A tryptophan in the target's hydrophobic N-terminal helix marks one end of this binding site, which extends over a set of strands and loops to a short second helix. The target is a lipid/polyisoprenoid-binding YceI-like domain-containing protein from unclassified Deltaproteobacteria, and the binder is a 76-residue minibinder with three helices. All structures and binding outcomes described here come from computation, not from measurement.

Target sequence: MKKTRVFWGIAILIVTSSCFHGRSSSGVVGYRGQTVFLKKDLSYKVGVLPKEWRVLKTPVKAAAFHNDGSHATISTDAFCGASFEDLPLKTLTGHLFAGTSKHNVIKEDEFSLDGRGALRTISTGTVDGIALKFDSVVVKKNNCTFDFIYISPPENYDGGVADFENFYIGFSF

Starting binder: DEEEFEELEEELEELLEEAEDEENSEEIIKSFKKFLAKFIKVAAKALGENPDPPDEFWEVLFLLIIIFLQFFRRRQ

Backbone model:
């Protein structure tokens, strides 16, 4: 067995074997087809992703997908309850990236998504010296806040972004 | 190398146990950043014996970034 494969196998096992039992404050409990399942028998629809996007096993309750060709990752999550309803979409977007350094907004677009105002933000930043490019969408509906995040190396951003667009455009709640 | 992986495993388990306690959100985020940096350092060292990171490196890296961002958001 190659040393590199053993290392990555162990790293994946460490992440997946960790339990966040008392930590499932996120609404997401599963994903199947184009449906993200939430607590209390709620669910929302997302767009279709091509076969190149593999579903990631994650210890946190979120739907996440990785594309080996572009090294891009898509994630979506939902938080339901009154605590987020009063915050502007720009503030909620800022919360997504508070852990990054040198965060720089390149573009913001307000648009309509599933009958509600949504905010798309294209930005760059670093995490421990790793340069990243982000594309995010935040929308509020029916006492829930939904986010969609696309992460890639900056040079690879264009490779998967159209798939990300199809993914969040298919949002329905 | 096996010792480094065992150390990472113990550190991650301790960090996740700490994360179950929502009282220390800023400290938890700092700890995840510290773990991510340590993971990257150990991974880079292991990869220094071979050229170019494998696809699994990017997959694990971005998975950890997603966990970090989702966790940090829940603490806001």
């Amino acid at each position: 067995m190659k040393k590199t494969r053993v290392f990555w196998g162990i790293a994946i096992l460490i992440v997946t074997s960790s339990c966040f039992h008392g930590r499932s404050s996120s609404g997401v409990v599963g994903y199947r087809g184009q449906t993200v399942f939430l607590k209390k028998d709620l669910s929302y629809k997302v767009g279709v992703l091509p076969k190149e996007w593999r579903v990631l096993k994650t210890p946190v309750k979120a739907a996440a997908f990785h594309n080996d060709g572009s090294h891009a990752t898509i994630s979506t999550d939902a938080f339901c309850g009154a605590s987020f309803e009063d915050l502007p979409l720009k503030t909620l977007t800022g919360h997504l990236f508070a852990g990054t350094s040198k965060h720089n907004v390149i573009k913001e677009d307000e648009f309509s998504l599933d009958g509600r105002g949504a905010l798309r933000t294209i930005s760059t930043g670093t995490v421990d010296g790793i340069a990243l490019k982000f594309d995010s969408v935040v929308v509020k509906k029916n006492n829930c806040t939904f986010d969609f995040i696309y992460i890639s190396p900056p040079e690879n951003y264009d490779g998967g972004v159209a798939d990300f667009e199809n993914f969040y455009i298919g949002f329905s709640f | 190398d096996e010792e480094e992986f065992e150390e990472l495993e113990e550190e991650l388990e301790e960090l996740l146990e700490e994360a179950e306690d929502e009282e220390n959100s800023e400290e938890i985020i700092k700890s995840f950043k510290k773990f991510l940096a340590k993971f990257i350092k150990v991974a880079a060292k292991a990869l220094g014996e071979n050229p170019d990171p494998p696809d699994e490196f990017w997959e694990v890296l971005f998975l950890l970034i997603i966990i970090f961002l989702q966790f940090f958001r829940r603490r806001q």

The binder's third helix supplies most of the starting interface, with additional contacts from F5 and L12 in the first helix and F39 in the second. Each variant makes one swap in the current lead, initially the starting binder, and is compared with it.

K33S replaces a second-helix lysine that makes no persistent contact with the target. Predicted binding is essentially unchanged, and the swap is not kept. The binder settles somewhat differently, but serine also finds no partner.

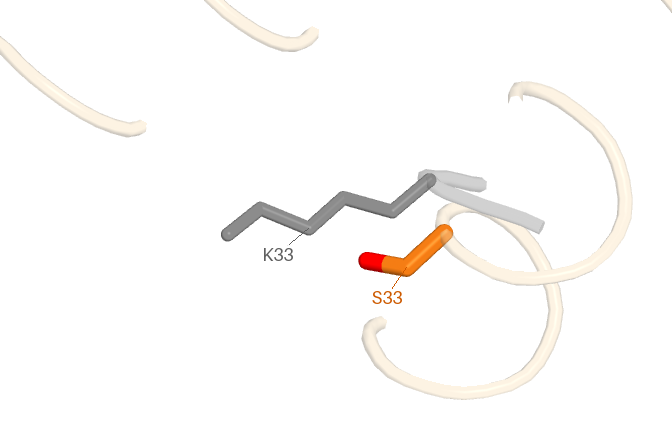
K33S, with the old binder overlaid on the new pose, the old side chain gray and the new one orange; target residues, blue in the close-ups, are too distant to appear here. Each close-up shows one of several predicted models, with close polar atoms joined by dashes; the text goes by what most predictions agree on, which may be fewer bonds.

L69Q alters a third-helix leucine that only grazes target L96, T100, F134 and I151. Predicted affinity rises sharply, and this variant becomes the current lead. The glutamine rests against target L96 and hydrogen-bonds to its backbone, probably giving a loosely fitted position a specific anchor. The binder also repositions, so some of the benefit may come from new contacts elsewhere, including a hydrogen bond from its D55 to target H66.

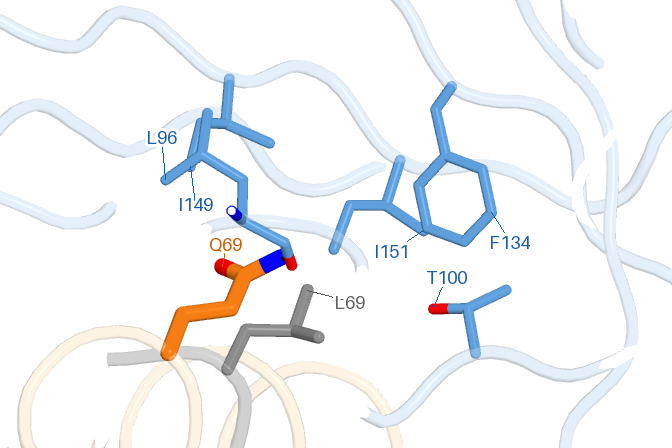
L69Q among target L96, T100, F134, I149 and I151.

I29V shortens a second-helix side chain that touches target A98. The swap is computed to be neutral and is dropped. Valine reaches the same alanine, suggesting that the extra carbon of isoleucine adds little.

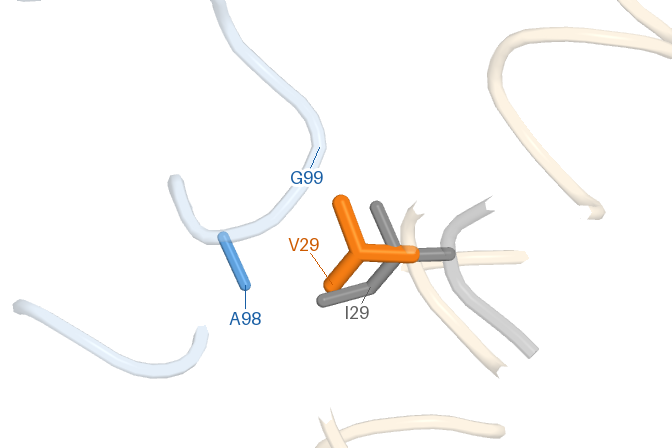
I29V beside target A98 and G99.

E56Y changes a third-helix glutamate lying against target F7 and W8. The variant is expected to be a much weaker binder, so E56 stays. Tyrosine keeps only the W8 contact, and the hydrogen bond between binder R73 and target H95 disappears. Despite its aromatic neighbors, the ring may disturb how the whole helix sits.

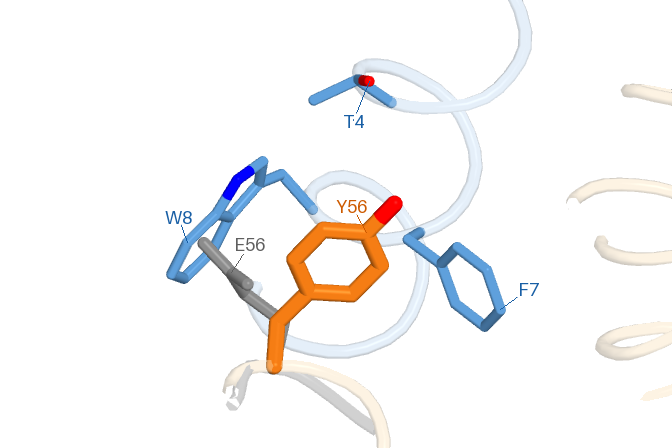
E56Y near target T4, F7 and W8.

A37S adds a hydroxyl to a second-helix alanine at the edge of contact with target D128. Predicted affinity holds about level, and the lead retains alanine. Serine does hydrogen-bond to D128, but that bond may only repay the cost of taking both groups away from water.

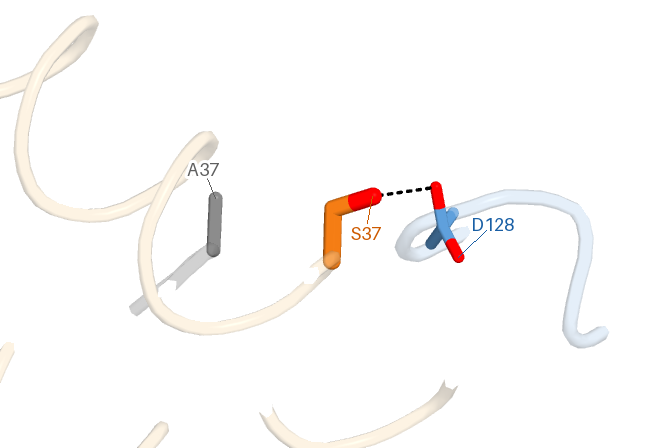
A37S next to target D128.

Q70H exchanges a third-helix glutamine that touches target S26, V60 and D77. Predicted binding is improved, and the swap joins L69Q in the lead. Histidine hydrogen-bonds to D77 while fitting against target V60, K61 and F79. A ring with polar nitrogens plausibly suits this mixture of acidic and nonpolar surface. Elsewhere, binder K33 gains a salt bridge to target D128, and binder L16 meets target P59.

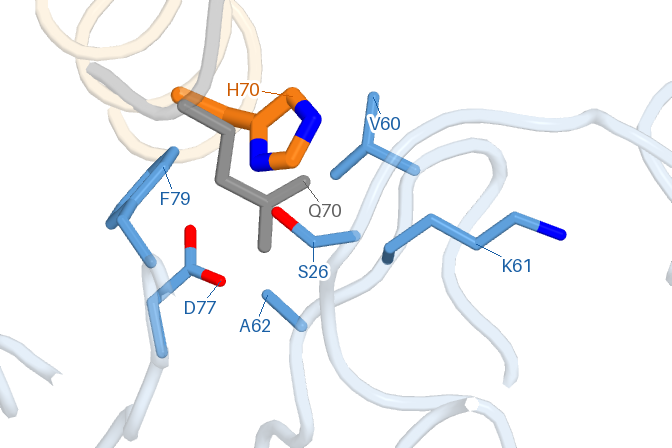
Q70H with target S26, V60, K61, A62, D77 and F79.

I67W enlarges a third-helix residue seated on target P59 and V60. This is expected to reduce affinity and is not carried forward. Tryptophan touches only V60, while binder L16 and F71 lose their contacts with the same loop. The indole is probably too bulky to let its neighbors close in.

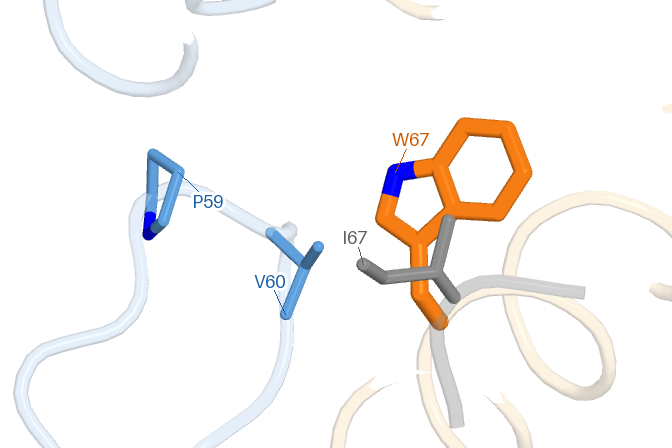
I67W at target P59 and V60.

E2W affects a glutamate near the binder's N-terminus that has no lasting target partner. Predicted affinity falls, and the lead stands. Tryptophan makes no stable contact either, yet the binder moves and its K33 and L36 lose their hold on the target. Local contacts do not explain the effect.

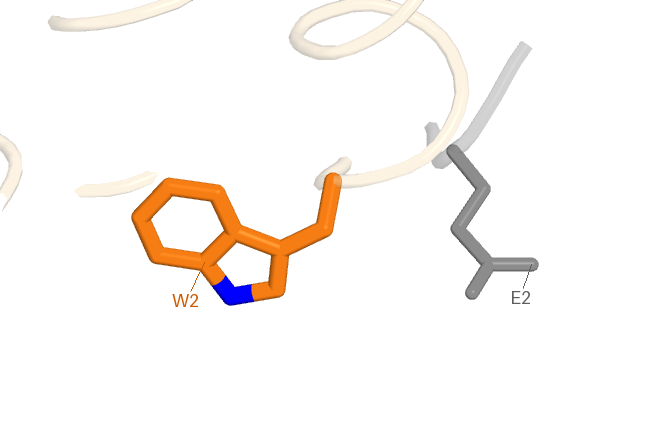
E2W, with the old binder overlaid on the new pose and no target residue near enough to show.

E59Y replaces a third-helix glutamate that forms a salt bridge with target R54, touches L56 and H66, and lies near the like-charged D68. The swap is computed to be strongly unfavorable and is discarded. Tyrosine contacts target I12, R54, L56 and H66, but the salt bridge is gone and the binder shifts. The charge pair appears to be worth more than added packing or relief from D68.

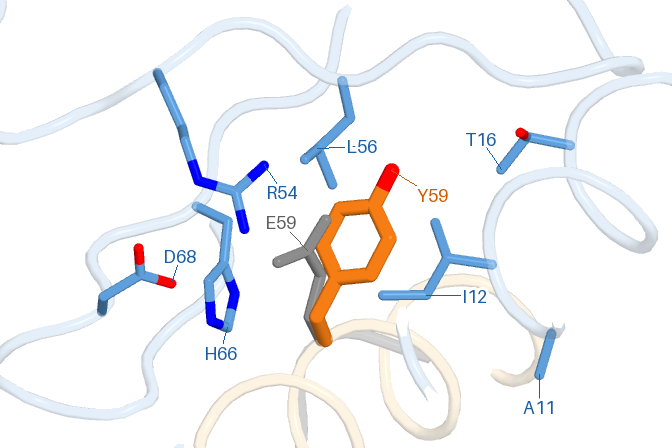
E59Y amid target A11, I12, T16, R54, L56, H66 and D68.

P54E changes a proline in the loop before the third helix, where it brushes target T4. Predicted binding stays about the same, so the lead keeps proline. Glutamate has no regular partner, and the slight T4 contact seems dispensable.

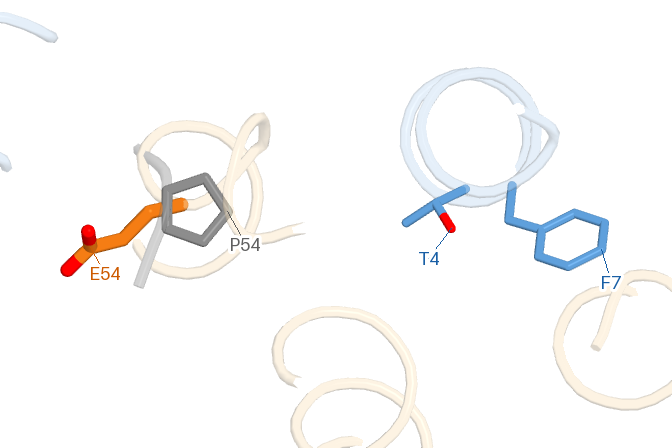
P54E near target T4 and F7.

E56I revisits binder E56, which in the current lead touches target W8. Predicted binding is reduced, and the swap is set aside. Isoleucine still meets W8, but binder K33 and L36 lose their target contacts. Both replacements at this position keep W8 while weakening distant contacts, so glutamate may help set the binder's placement in a way its own contacts do not reveal.

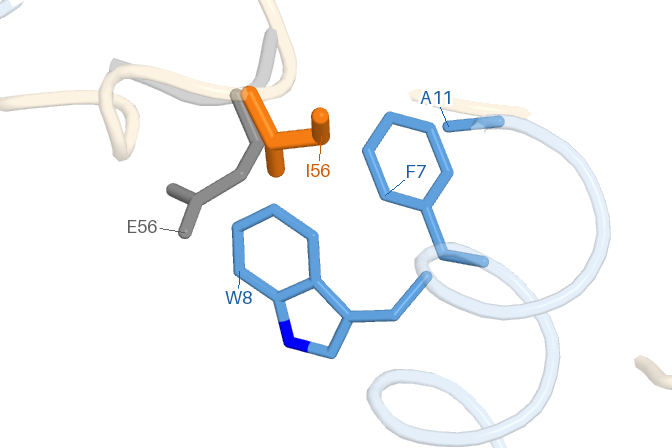
E56I beside target F7, W8 and A11.

L36I moves the branch point of a second-helix side chain that leans on target V127. It is expected to enhance affinity and enters the lead alongside L69Q/Q70H. Isoleucine only skims target V127 and D128, so direct contact does not account for the gain. A better fit between the binder's own helices is one possibility.

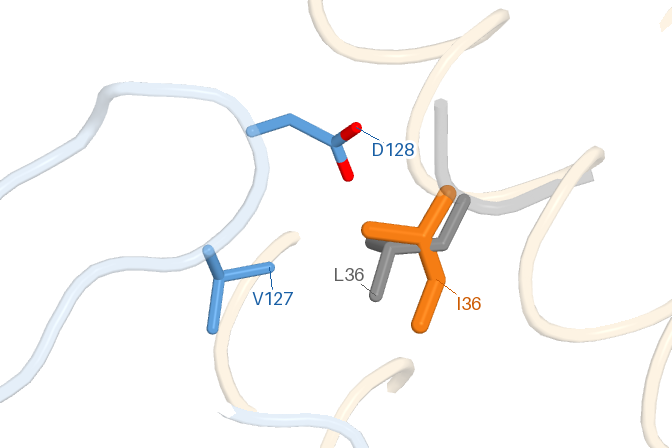
L36I next to target V127 and D128.

W58M substitutes a third-helix tryptophan that spans target H71, I130 and P153. Predicted affinity drops steeply, and W58 is retained. Methionine keeps just a marginal contact with P153. A thin, flexible chain apparently cannot cover the surface that the broad indole does, and new contacts at binder I29, I36 and I66 do not compensate.

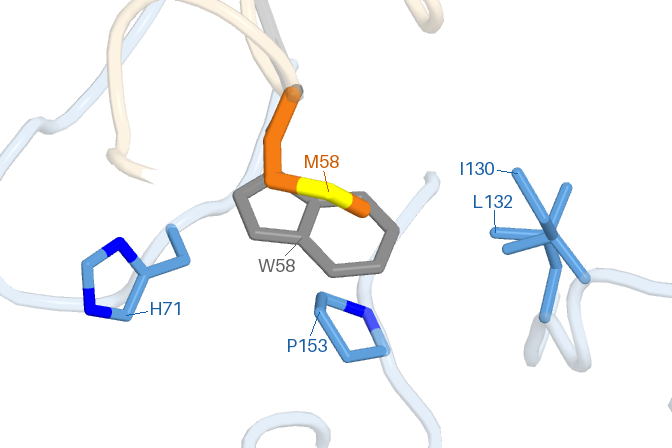
W58M with target H71, I130, L132 and P153.

I40A trims a second-helix isoleucine that rests on target V127, D128 and I130. The variant is expected to be a weaker binder and is not adopted. Alanine scarcely reaches D128 and I130 and loses V127. The missing nonpolar contact probably outweighs a new hydrogen bond from the backbone of binder A37 to target D128.

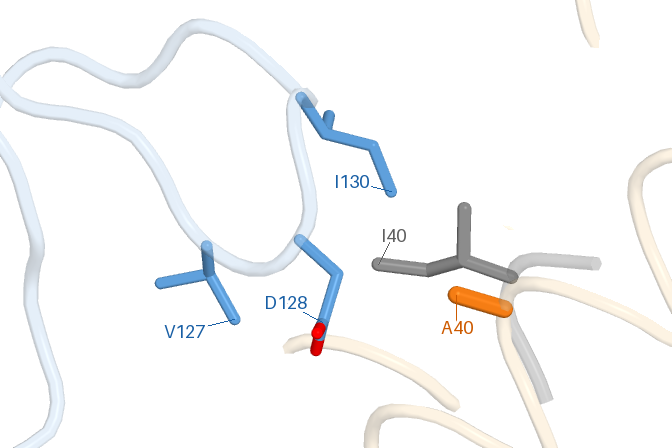
I40A facing target V127, D128 and I130.

I40V shortens the same isoleucine, with the same three partners, by one carbon. Predicted binding is effectively unchanged, leaving the lead as it is. Valine gives up target V127 but holds D128 and I130, and the A37 backbone bond appears again. Taken with the alanine result, this suggests that the position needs enough bulk to reach I130 and D128.

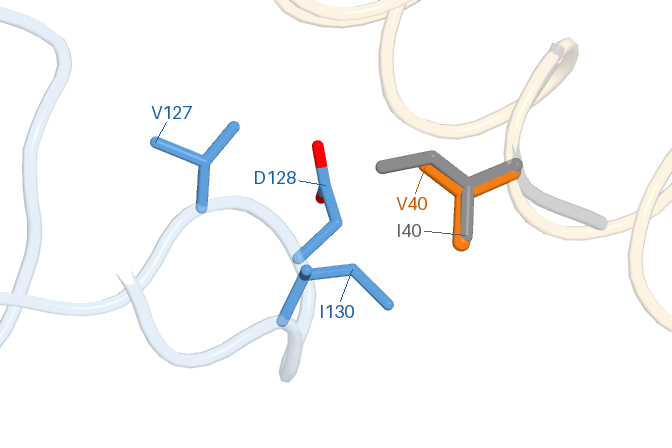
I40V facing target V127, D128 and I130.

A46L enlarges a second-helix alanine in faint contact with target K3. The swap is expected to reduce affinity greatly and is left out. Leucine establishes no target contact, so the interface offers no clear explanation, although crowding within the binder is possible.

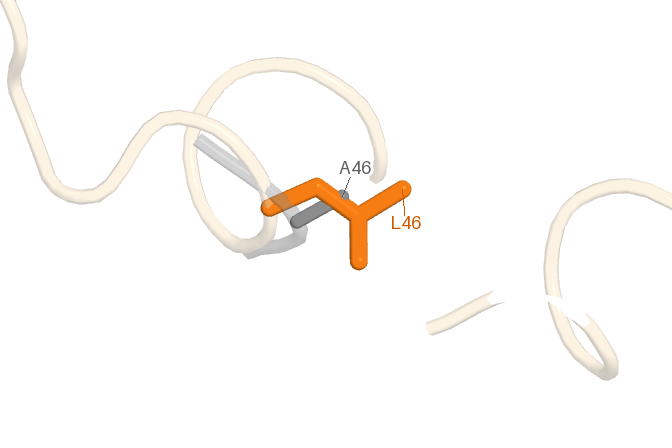
A46L, with no target residue close enough to be drawn.

The best design overall is L36I/L69Q/Q70H. Its modelled interface is confident, and its predicted binding is greatly improved over the start.

Final binder: DEEEFEELEEELEELLEEAEDEENSEEIIKSFKKFIAKFIKVAAKALGENPDPPDEFWEVLFLLIIIFQHFFRRRQ

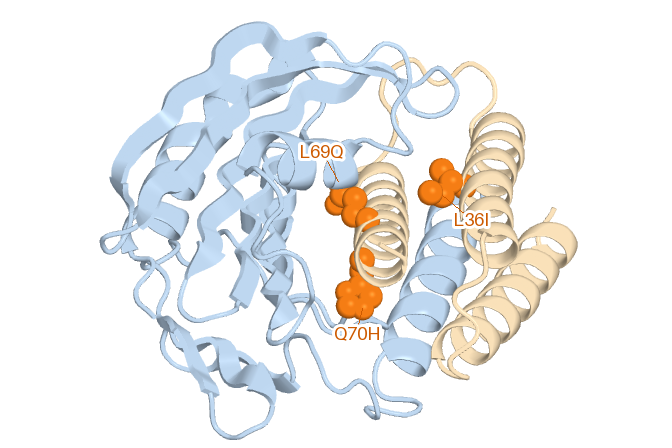
The final complex, with the target pale blue, the binder pale orange and the side chains that differ from the start as orange spheres.

The predictions favor a binder whose third helix combines nonpolar coverage with well-placed polar groups. On the binder, they favor a broad aromatic at 58 over target H71, I130 and P153, glutamate at 59 to pair with target R54, glutamine at 69 to bond with the backbone of target L96, and histidine at 70 between target D77 and F79. Binder F62, on the target's strands, and R73, paired with target D147, are also prominent in the modelled interface, although neither is varied. In the binder's second helix, isoleucine or valine suits position 40, and isoleucine is preferred to leucine at 36.

The predictions argue against removing bulk at binder position 58 or cutting 40 back to alanine, against adding bulk at 67 or 46, and against trading the glutamates at 2, 56 and 59 for the large, uncharged side chains tried. A new hydrophobic group or hydrogen bond does not by itself raise predicted affinity, and seems most useful when it fits without displacing the rest of the interface.